The target was an HTH LuxR-type domain-containing protein from Alcaligenaceae, possibly just one domain of it. The binder was a 126-residue nanobody.

Target sequence: MTGTAHDTATTQGPHLTPREVECLRWAAIGKTSAEIGAILGLTERTANFHIKNACTKLDVCNRQAAITHALRAGYLDTLDRVAA

Starting nanobody: EVQLVESGGGLVQAGDSLRLSCTASGRISSSSAIAWFRQAPGKEREFVSVIAWSTRTTDYADSVRGRFSISADSAKNTVYLQMNSLKPEDTAVYYCAVFNLDDWGDPYDADGYKHWGQGTQVTVSS

Predicted complex (target, then binder):
């Protein structure tokens, strides 16, 4: 049963909010939740909440897995262009 | 527009439990978070608990962690706050509010919320 194509571009999974995407993008570059908060105008706690939501939506157990899945699924399409 | 109605408040003794309900009229978007805040006389509203509507991701203020539990029932468009082991310090008006996680605000900060219920009084006597 091949029922679905594998994840490509825009249709492979649940909607991630703009905040969830931005938090994961900075996390993928190696920023801590405190640093993500400072960059995005959030508290560390709020950054953690967004990342936790993203992990749940992507059905993964941790931040590193969320980053990997989001990158492969196209949520984080411009990592190379974020030169921090 | 969503309207929120809290219920379930009352007068109880220390150690008792109460369950608050927050029912939304209208659609709660999948990007919503629903939170409980409380306000004791002479104090600012303080964060109590939050639940993300679609993921059921929760968080709690340290003062209530382990005693309070937040949950949601999508079919009833309702969020619950189960409050166990109540203390006199929990006495306050409890408000529910809705936040869109697409927004740039802070779901832990009362100032980030646009839509509030009218509140329900919880009084815990010793």
């Amino acid at each position: 049963m091949t029922g679905t194509a594998h994840d490509t571009a825009t249709t492979q999974g649940p909607h991630l909010t703009p905040r969830e995407v931005e938090c994961l993008r900075w996390a993928a570059i190696g920023k801590t939740s405190a640093e993500i908060g400072a960059i995005l105008g959030l508290t560390e706690r709020t950054a953690n909440f967004h990342i936790k939501n993203a992990c749940t939506k992507l059905d993964v157990c941790n931040r590193q897995a969320a980053i990997t899945h989001a990158l492969r699924a196209g949520y984080l399409d411009t990592l190379d262009r974020v030169a921090a | 527009e969503v309207q929120l109605v809290e219920s379930g408040g009352g007068l109880v003794q220390a150690g008792d439990s109460l369950r608050l309900s927050c029912t939304a009229s209208g659609r709660i978007s999948s990007s919503s978070a629903i939170a409980w805040f409380r306000q004791a006389p002479g104090k600012e509203r303080e964060f109590v608990s939050v639940i993300a509507w679609s993921t059921r991701t929760t968080d709690y203020a340290d003062s209530v962690r382990g005693r309070f539990s937040i949950s949601a029932d999508s079919a009833k468009n309702t969020v619950y706050l189960q409050m166990n082991s109540l203390k006199p310090e929990d006495t306050a008006v409890y408000y529910c509010a809705v936040f869109n996680l697409d927004d740039w605000g802070d779901p832990y900060d009362a100032d980030g919320y646009k839509h509030w219920g009218q509140g329900t009084q919880v009084t815990v006597s010793s």

The site was mostly helical, running from target R45 through F49 to K57, with a second patch at T17, P18 and R19. The nanobody met it mainly through CDR2 and CDR3. Numbering is sequential along each chain rather than by an antibody scheme.

All structures and binding outcomes here were computed, not measured. Each candidate carried mutations to the incumbent, the best nanobody up to that point, and was compared with it.

## Candidate 1

D102→S + W104→L + D106→Y changed three CDR3 residues. D102 had packed against target T17 and P18, W104 against R19, and D106 had hydrogen-bonded to T46. For predicted binding, the set was inconsequential, and the incumbent stayed. S102 made a backbone hydrogen bond to target R19, L104 only grazed R19, and Y106 reached G41 and L42. Gains and losses may have cancelled.

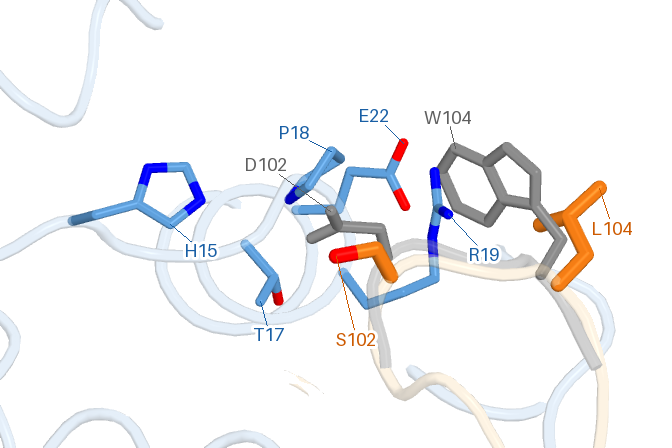
D102→S and W104→L near target T17, P18 and R19, with old side chains gray, new ones orange and target residues blue. These views use one predicted model apiece and draw its polar contacts as dashes; the discussion ignores those that don't recur across predictions.

## Candidate 2

D59→E lengthened the CDR2 residue that formed a salt bridge with target R45. Predicted binding was reduced, and the mutation was dropped. No reliable pose emerged. Since the charge was unchanged, the bridge may depend on aspartate's shorter reach.

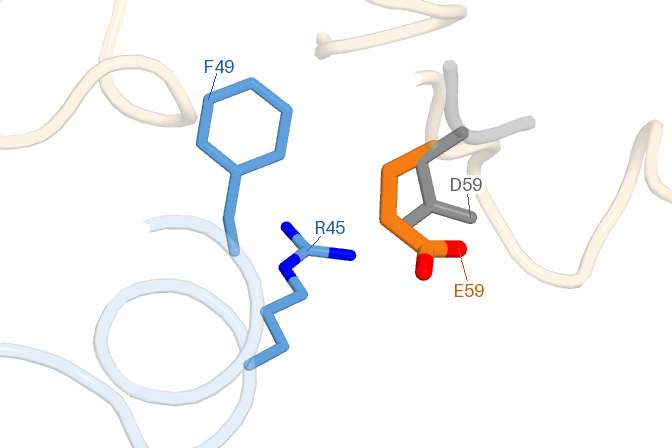
D59→E beside target R45 and F49.

## Candidate 3

In V50→G + D102→L + G105→A, the valine had rested on target F49, the aspartate on T17 and P18, and the glycine had brushed L42. The variant's modelled grip was far looser, and it was discarded. The complex could not be placed with confidence. Removing cover from target F49 was a plausible cause, though untested alone.

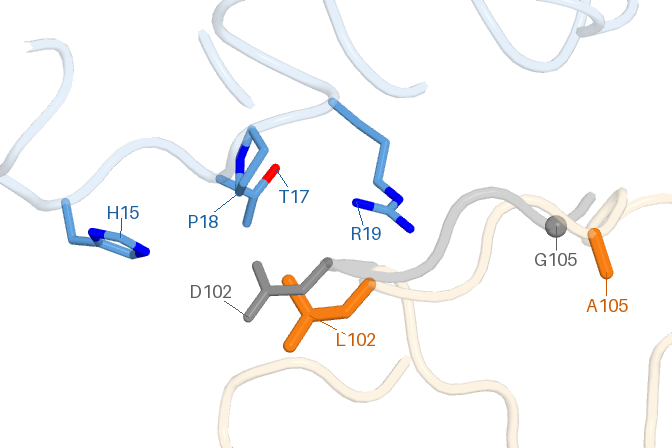
D102→L and G105→A with target T17, P18 and R19.

## Candidate 4

L101→Y enlarged a CDR3 side chain lying against target F49. Expected affinity fell, so leucine stayed. The tyrosine touched target T17, F49 and H50 and hydrogen-bonded to N53, but binder A52 lost F49 and binder D102 lost T17. The ring probably made its contacts by crowding out its neighbours.

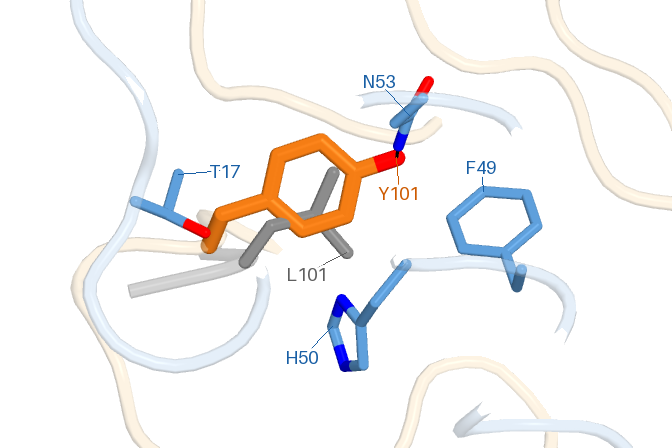
L101→Y among target T17, F49, H50 and N53.

## Candidate 5

S31→N + D59→Y + D102→Q altered a CDR1 serine that skimmed target T17, the salt-bridge partner of R45, and the aspartate against T17 and P18. The computed effect on binding was strongly negative, and none was kept. There was no dependable pose. Losing two acids, one of them paired with target R45, may have contributed.

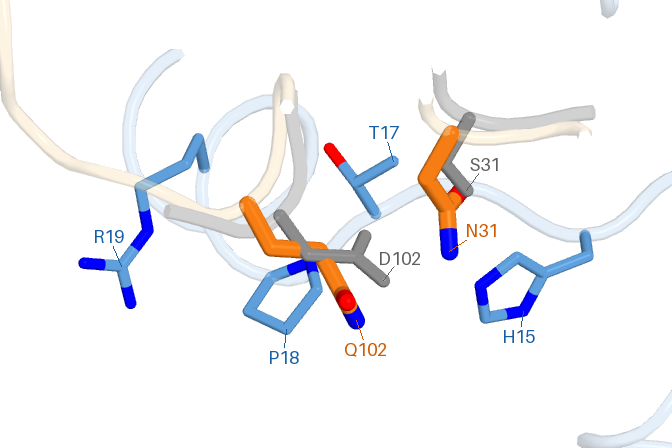
D102→Q and S31→N near target T17, P18 and R19.

## Candidate 6

Y108→K replaced a CDR3 ring that spanned target R45, T46 and F49. The mutation was predicted to harm binding and was rejected. The pose was uncertain, but lysine may have given up the ring's packing with nothing to compensate.

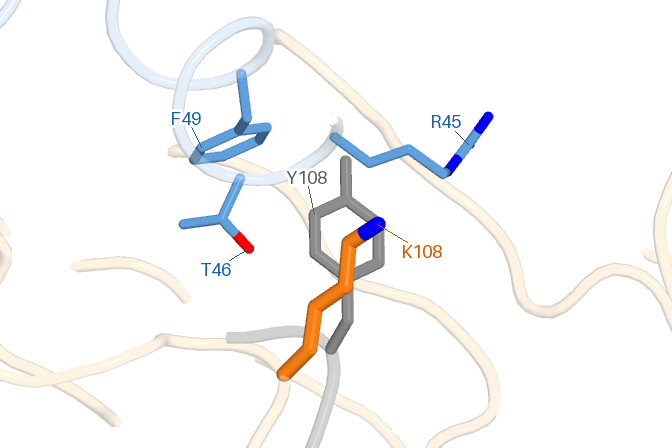
Y108→K facing target R45, T46 and F49.

## Candidate 7

A52→W + L101→Y + Y108→W enlarged three side chains that all touched target F49. Modelled binding was greatly reduced, and the incumbent stood. No trustworthy pose was found. Three larger rings probably overfilled the space around one phenylalanine, and L101→Y had already been unfavorable alone.

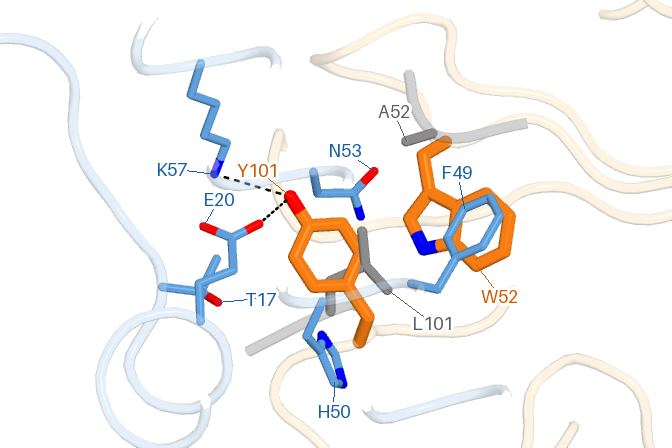
L101→Y and A52→W around target F49, H50 and N53.

## Candidate 8

Y108→R put arginine in place of the tyrosine covering target R45, T46 and F49. The predicted grip was about as tight as before, and tyrosine was retained. The arginine packed against target R45 despite their like charges, while binder D62 gained a salt bridge to R45 and binder D106 settled against T46. These additions may have provided compensation that lysine did not.

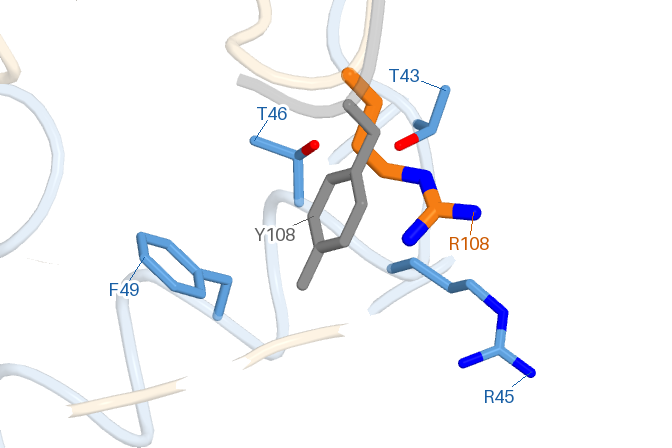
Y108→R with target R45, T46 and F49.

## Candidate 9

A52→N + D102→E changed the CDR2 alanine on target F49 and the CDR3 aspartate on T17 and P18. Computed affinity rose, and this became the incumbent. N52 packed against and hydrogen-bonded to target N53, though binder T55 lost its packing there. E102 kept the old contacts and added a hydrogen bond to target H15, presumably through its extra length. Either new bond could have supplied the gain.

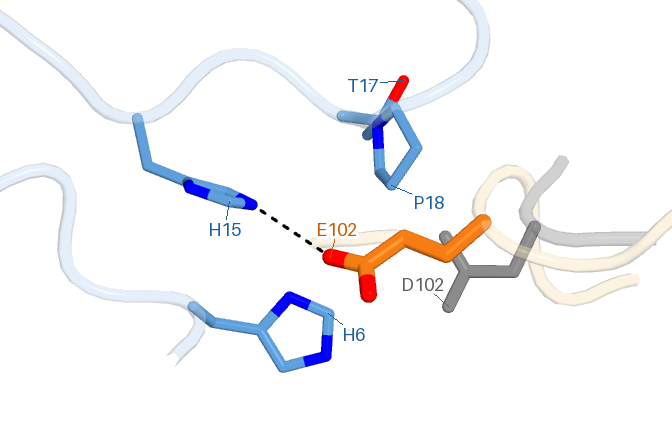
D102→E near target H15, T17 and P18.

## Candidate 10

In S31→D + D59→A + Y108→H, the serine had grazed target T17, the aspartate had paired with R45, and the tyrosine had covered R45, T46 and F49. The predicted effect was negative, and the set was dropped. D31 formed a salt bridge with target K57 but sat near the like-charged E20. H108 kept the ring contacts and hydrogen-bonded to T46, while A59 merely packed against R45. Losing that salt bridge, along with binder T58's backbone bond to target K52, may have outweighed the gains.

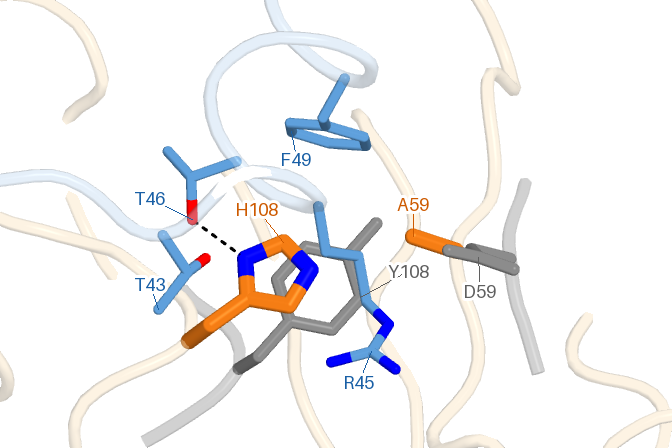
Y108→H and D59→A beside target R45, T46 and F49.

## Candidate 11

T55→H + T57→S replaced two CDR2 threonines, both hydrogen-bonded to target N53. The first had also packed against target T56 and K57, the second against F49 and K52. For modelled binding, the pair was very harmful and was discarded. No convincing pose remained. Histidine may have been too bulky, or serine may have lacked a useful methyl group.

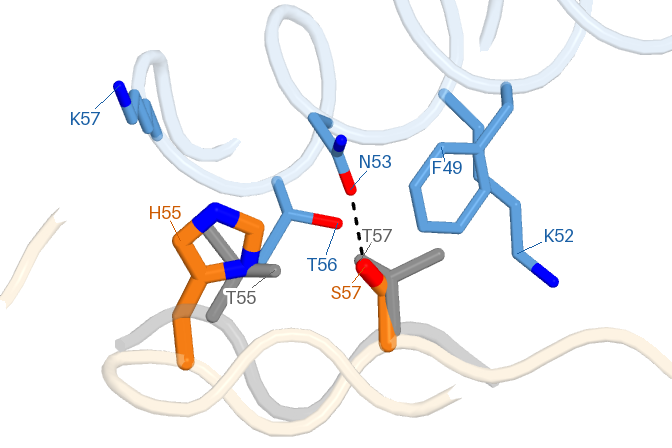
T57→S and T55→H along target F49, K52, N53, T56 and K57.

## Candidate 12

T57→V swapped a hydroxyl for a methyl in the binder residue that touched target F49 and K52 and hydrogen-bonded to N53. Predicted binding improved, making this the incumbent. Valine packed against target F49, K52, N53 and T56. The hydroxyl's bond disappeared, as did binder T58's backbone bond to target K52, suggesting that a snug nonpolar fit was worth more here.

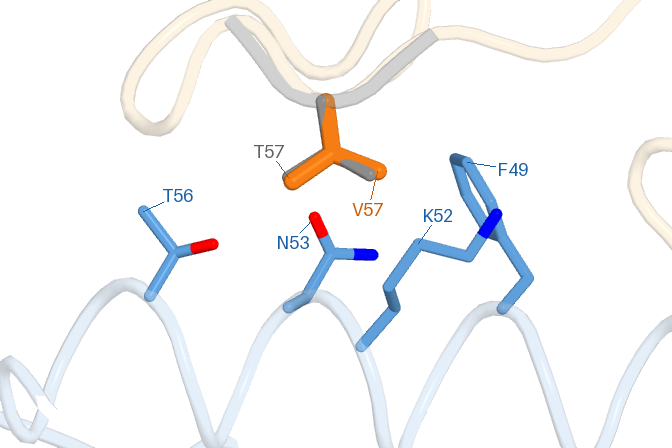
T57→V against target F49, K52, N53 and T56.

## Candidate 13

N52→D + D103→S + G105→V changed the asparagine bonded to target N53 and two CDR3 residues that lightly touched R19 and L42/T46, respectively. The expected grip was much looser, and the variant was rejected. D52 kept the N53 bond but brought negative charge near target E20. S103 still grazed R19, and V105 made no lasting contact. Repulsion or a strained loop after losing glycine could have been responsible.

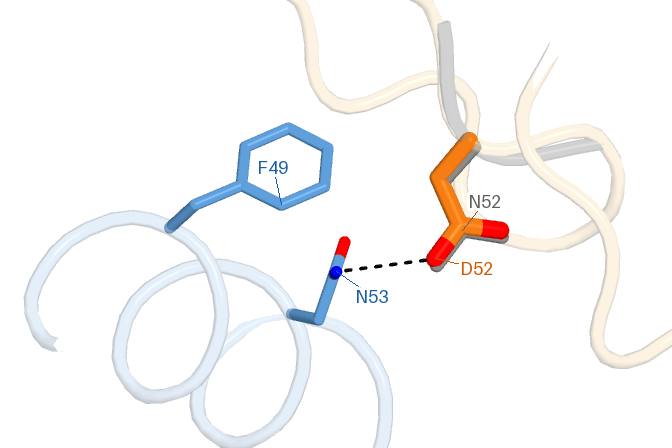
N52→D beside target F49 and N53.

## Candidate 14

W104→G removed a CDR3 ring that by now lay against target R19, E22 and L40. Predicted affinity stayed level, and the incumbent remained. Glycine hardly reached R19. Binder E102 traded packing on target P18 for H15, while binder D106 and P107 gained packing on target T46 and F49. That resettling may have offset the lost ring.

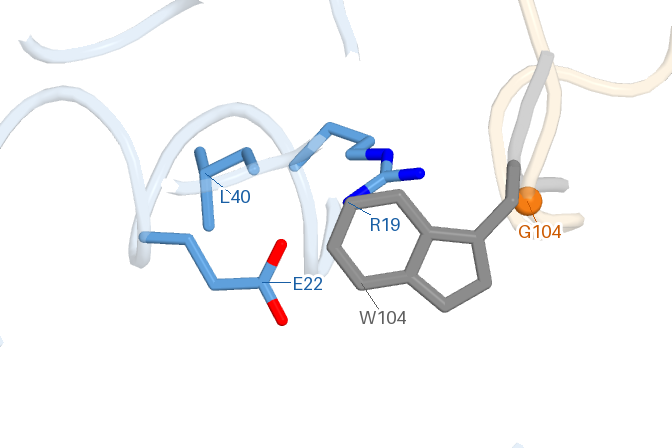
W104→G near target R19, E22 and L40.

## Candidate 15

T58→S + F99→M + W104→G combined the same ring removal with changes to a CDR2 threonine that brushed target K52 and a CDR3 phenylalanine with no stable target contact. The computed effect was positive, and all three were carried forward. Neither S58 nor M99 touched the target consistently, and the other shifts matched those of W104→G alone. The contacts did not explain the gain, which may have come indirectly from loop shape.

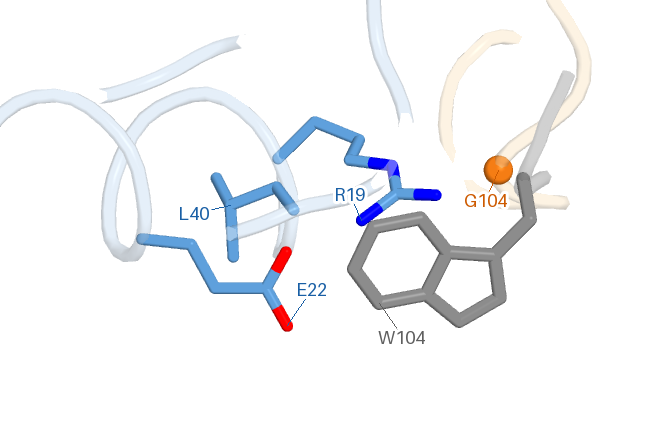
W104→G in this combination, with target R19, E22 and L40.

## Candidate 16

D59→W + E102→Q + Y108→E altered the partner of target R45, the glutamate bonded to H15, and the ring over R45, T46 and F49. The set was predicted to be very harmful and was not kept. Q102 preserved the glutamate's contacts, and W59 packed against R45. Binder E108 and D62 both formed salt bridges to R45, but position 108 lost target T46 and F49, and binder Y60 lost its backbone bond to R45. New charge pairs apparently could not replace the original arrangement.

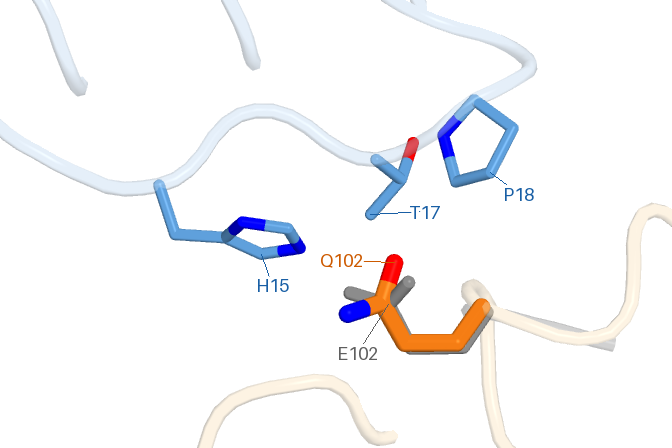
E102→Q near target H15, T17 and P18.

## Candidate 17

V57→W + Y108→W enlarged the binder valine on target F49, K52 and N53 and the tyrosine on R45, T46 and F49. Modelled binding was sharply reduced, and the incumbent stayed. W57 lost target N53, while W108 touched the same residues as tyrosine. The extra bulk reached nothing new and may have disturbed the fit.

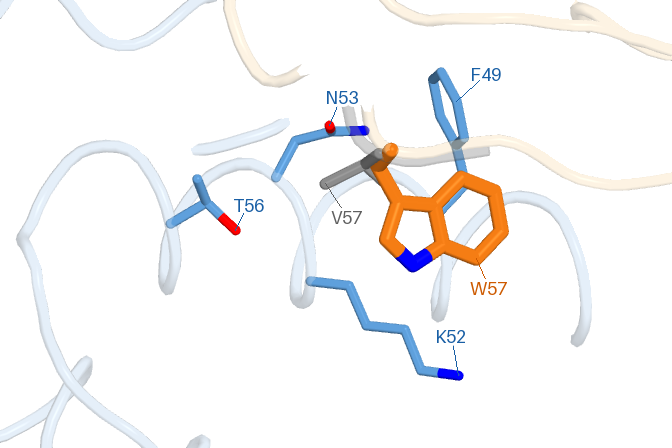
V57→W against target F49, K52, N53 and T56.

## The resulting design

Candidate 15 was the best overall, carrying A52→N + T57→V + T58→S + F99→M + D102→E + W104→G. It was predicted to bind far better than the starting nanobody, with a confidently modelled interface.

Final nanobody: EVQLVESGGGLVQAGDSLRLSCTASGRISSSSAIAWFRQAPGKEREFVSVINWSTRVSDYADSVRGRFSISADSAKNTVYLQMNSLKPEDTAVYYCAVMNLEDGGDPYDADGYKHWGQGTQVTVSS

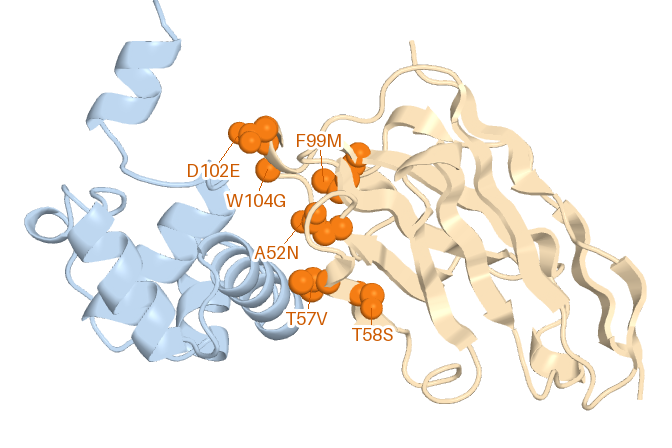
The whole final complex, with the target pale blue, the binder pale orange and side chains that differ from the start as orange spheres.

The predictions favored surrounding target F49 with closely fitting side chains: binder V50, V57, L101, P107 and Y108. Valine beat threonine at position 57, and nothing tried at 108 surpassed tyrosine, although arginine matched it. Target R45 was best served by a short acid at binder 59, alongside the backbone bond from binder Y60.

Target N53 suited small, neutral hydrogen-bonding partners, binder N52 and T55, and target T46 paired with binder D106. Binder E102 reached target H15, though its benefit was never separated from that of N52. The ring at binder 104 appeared dispensable.

The predictions argued against larger aromatics around target F49 and against replacing binder D59. Less certainly, they also disfavored acids near target E20. Added contacts did not reliably help when they displaced existing ones.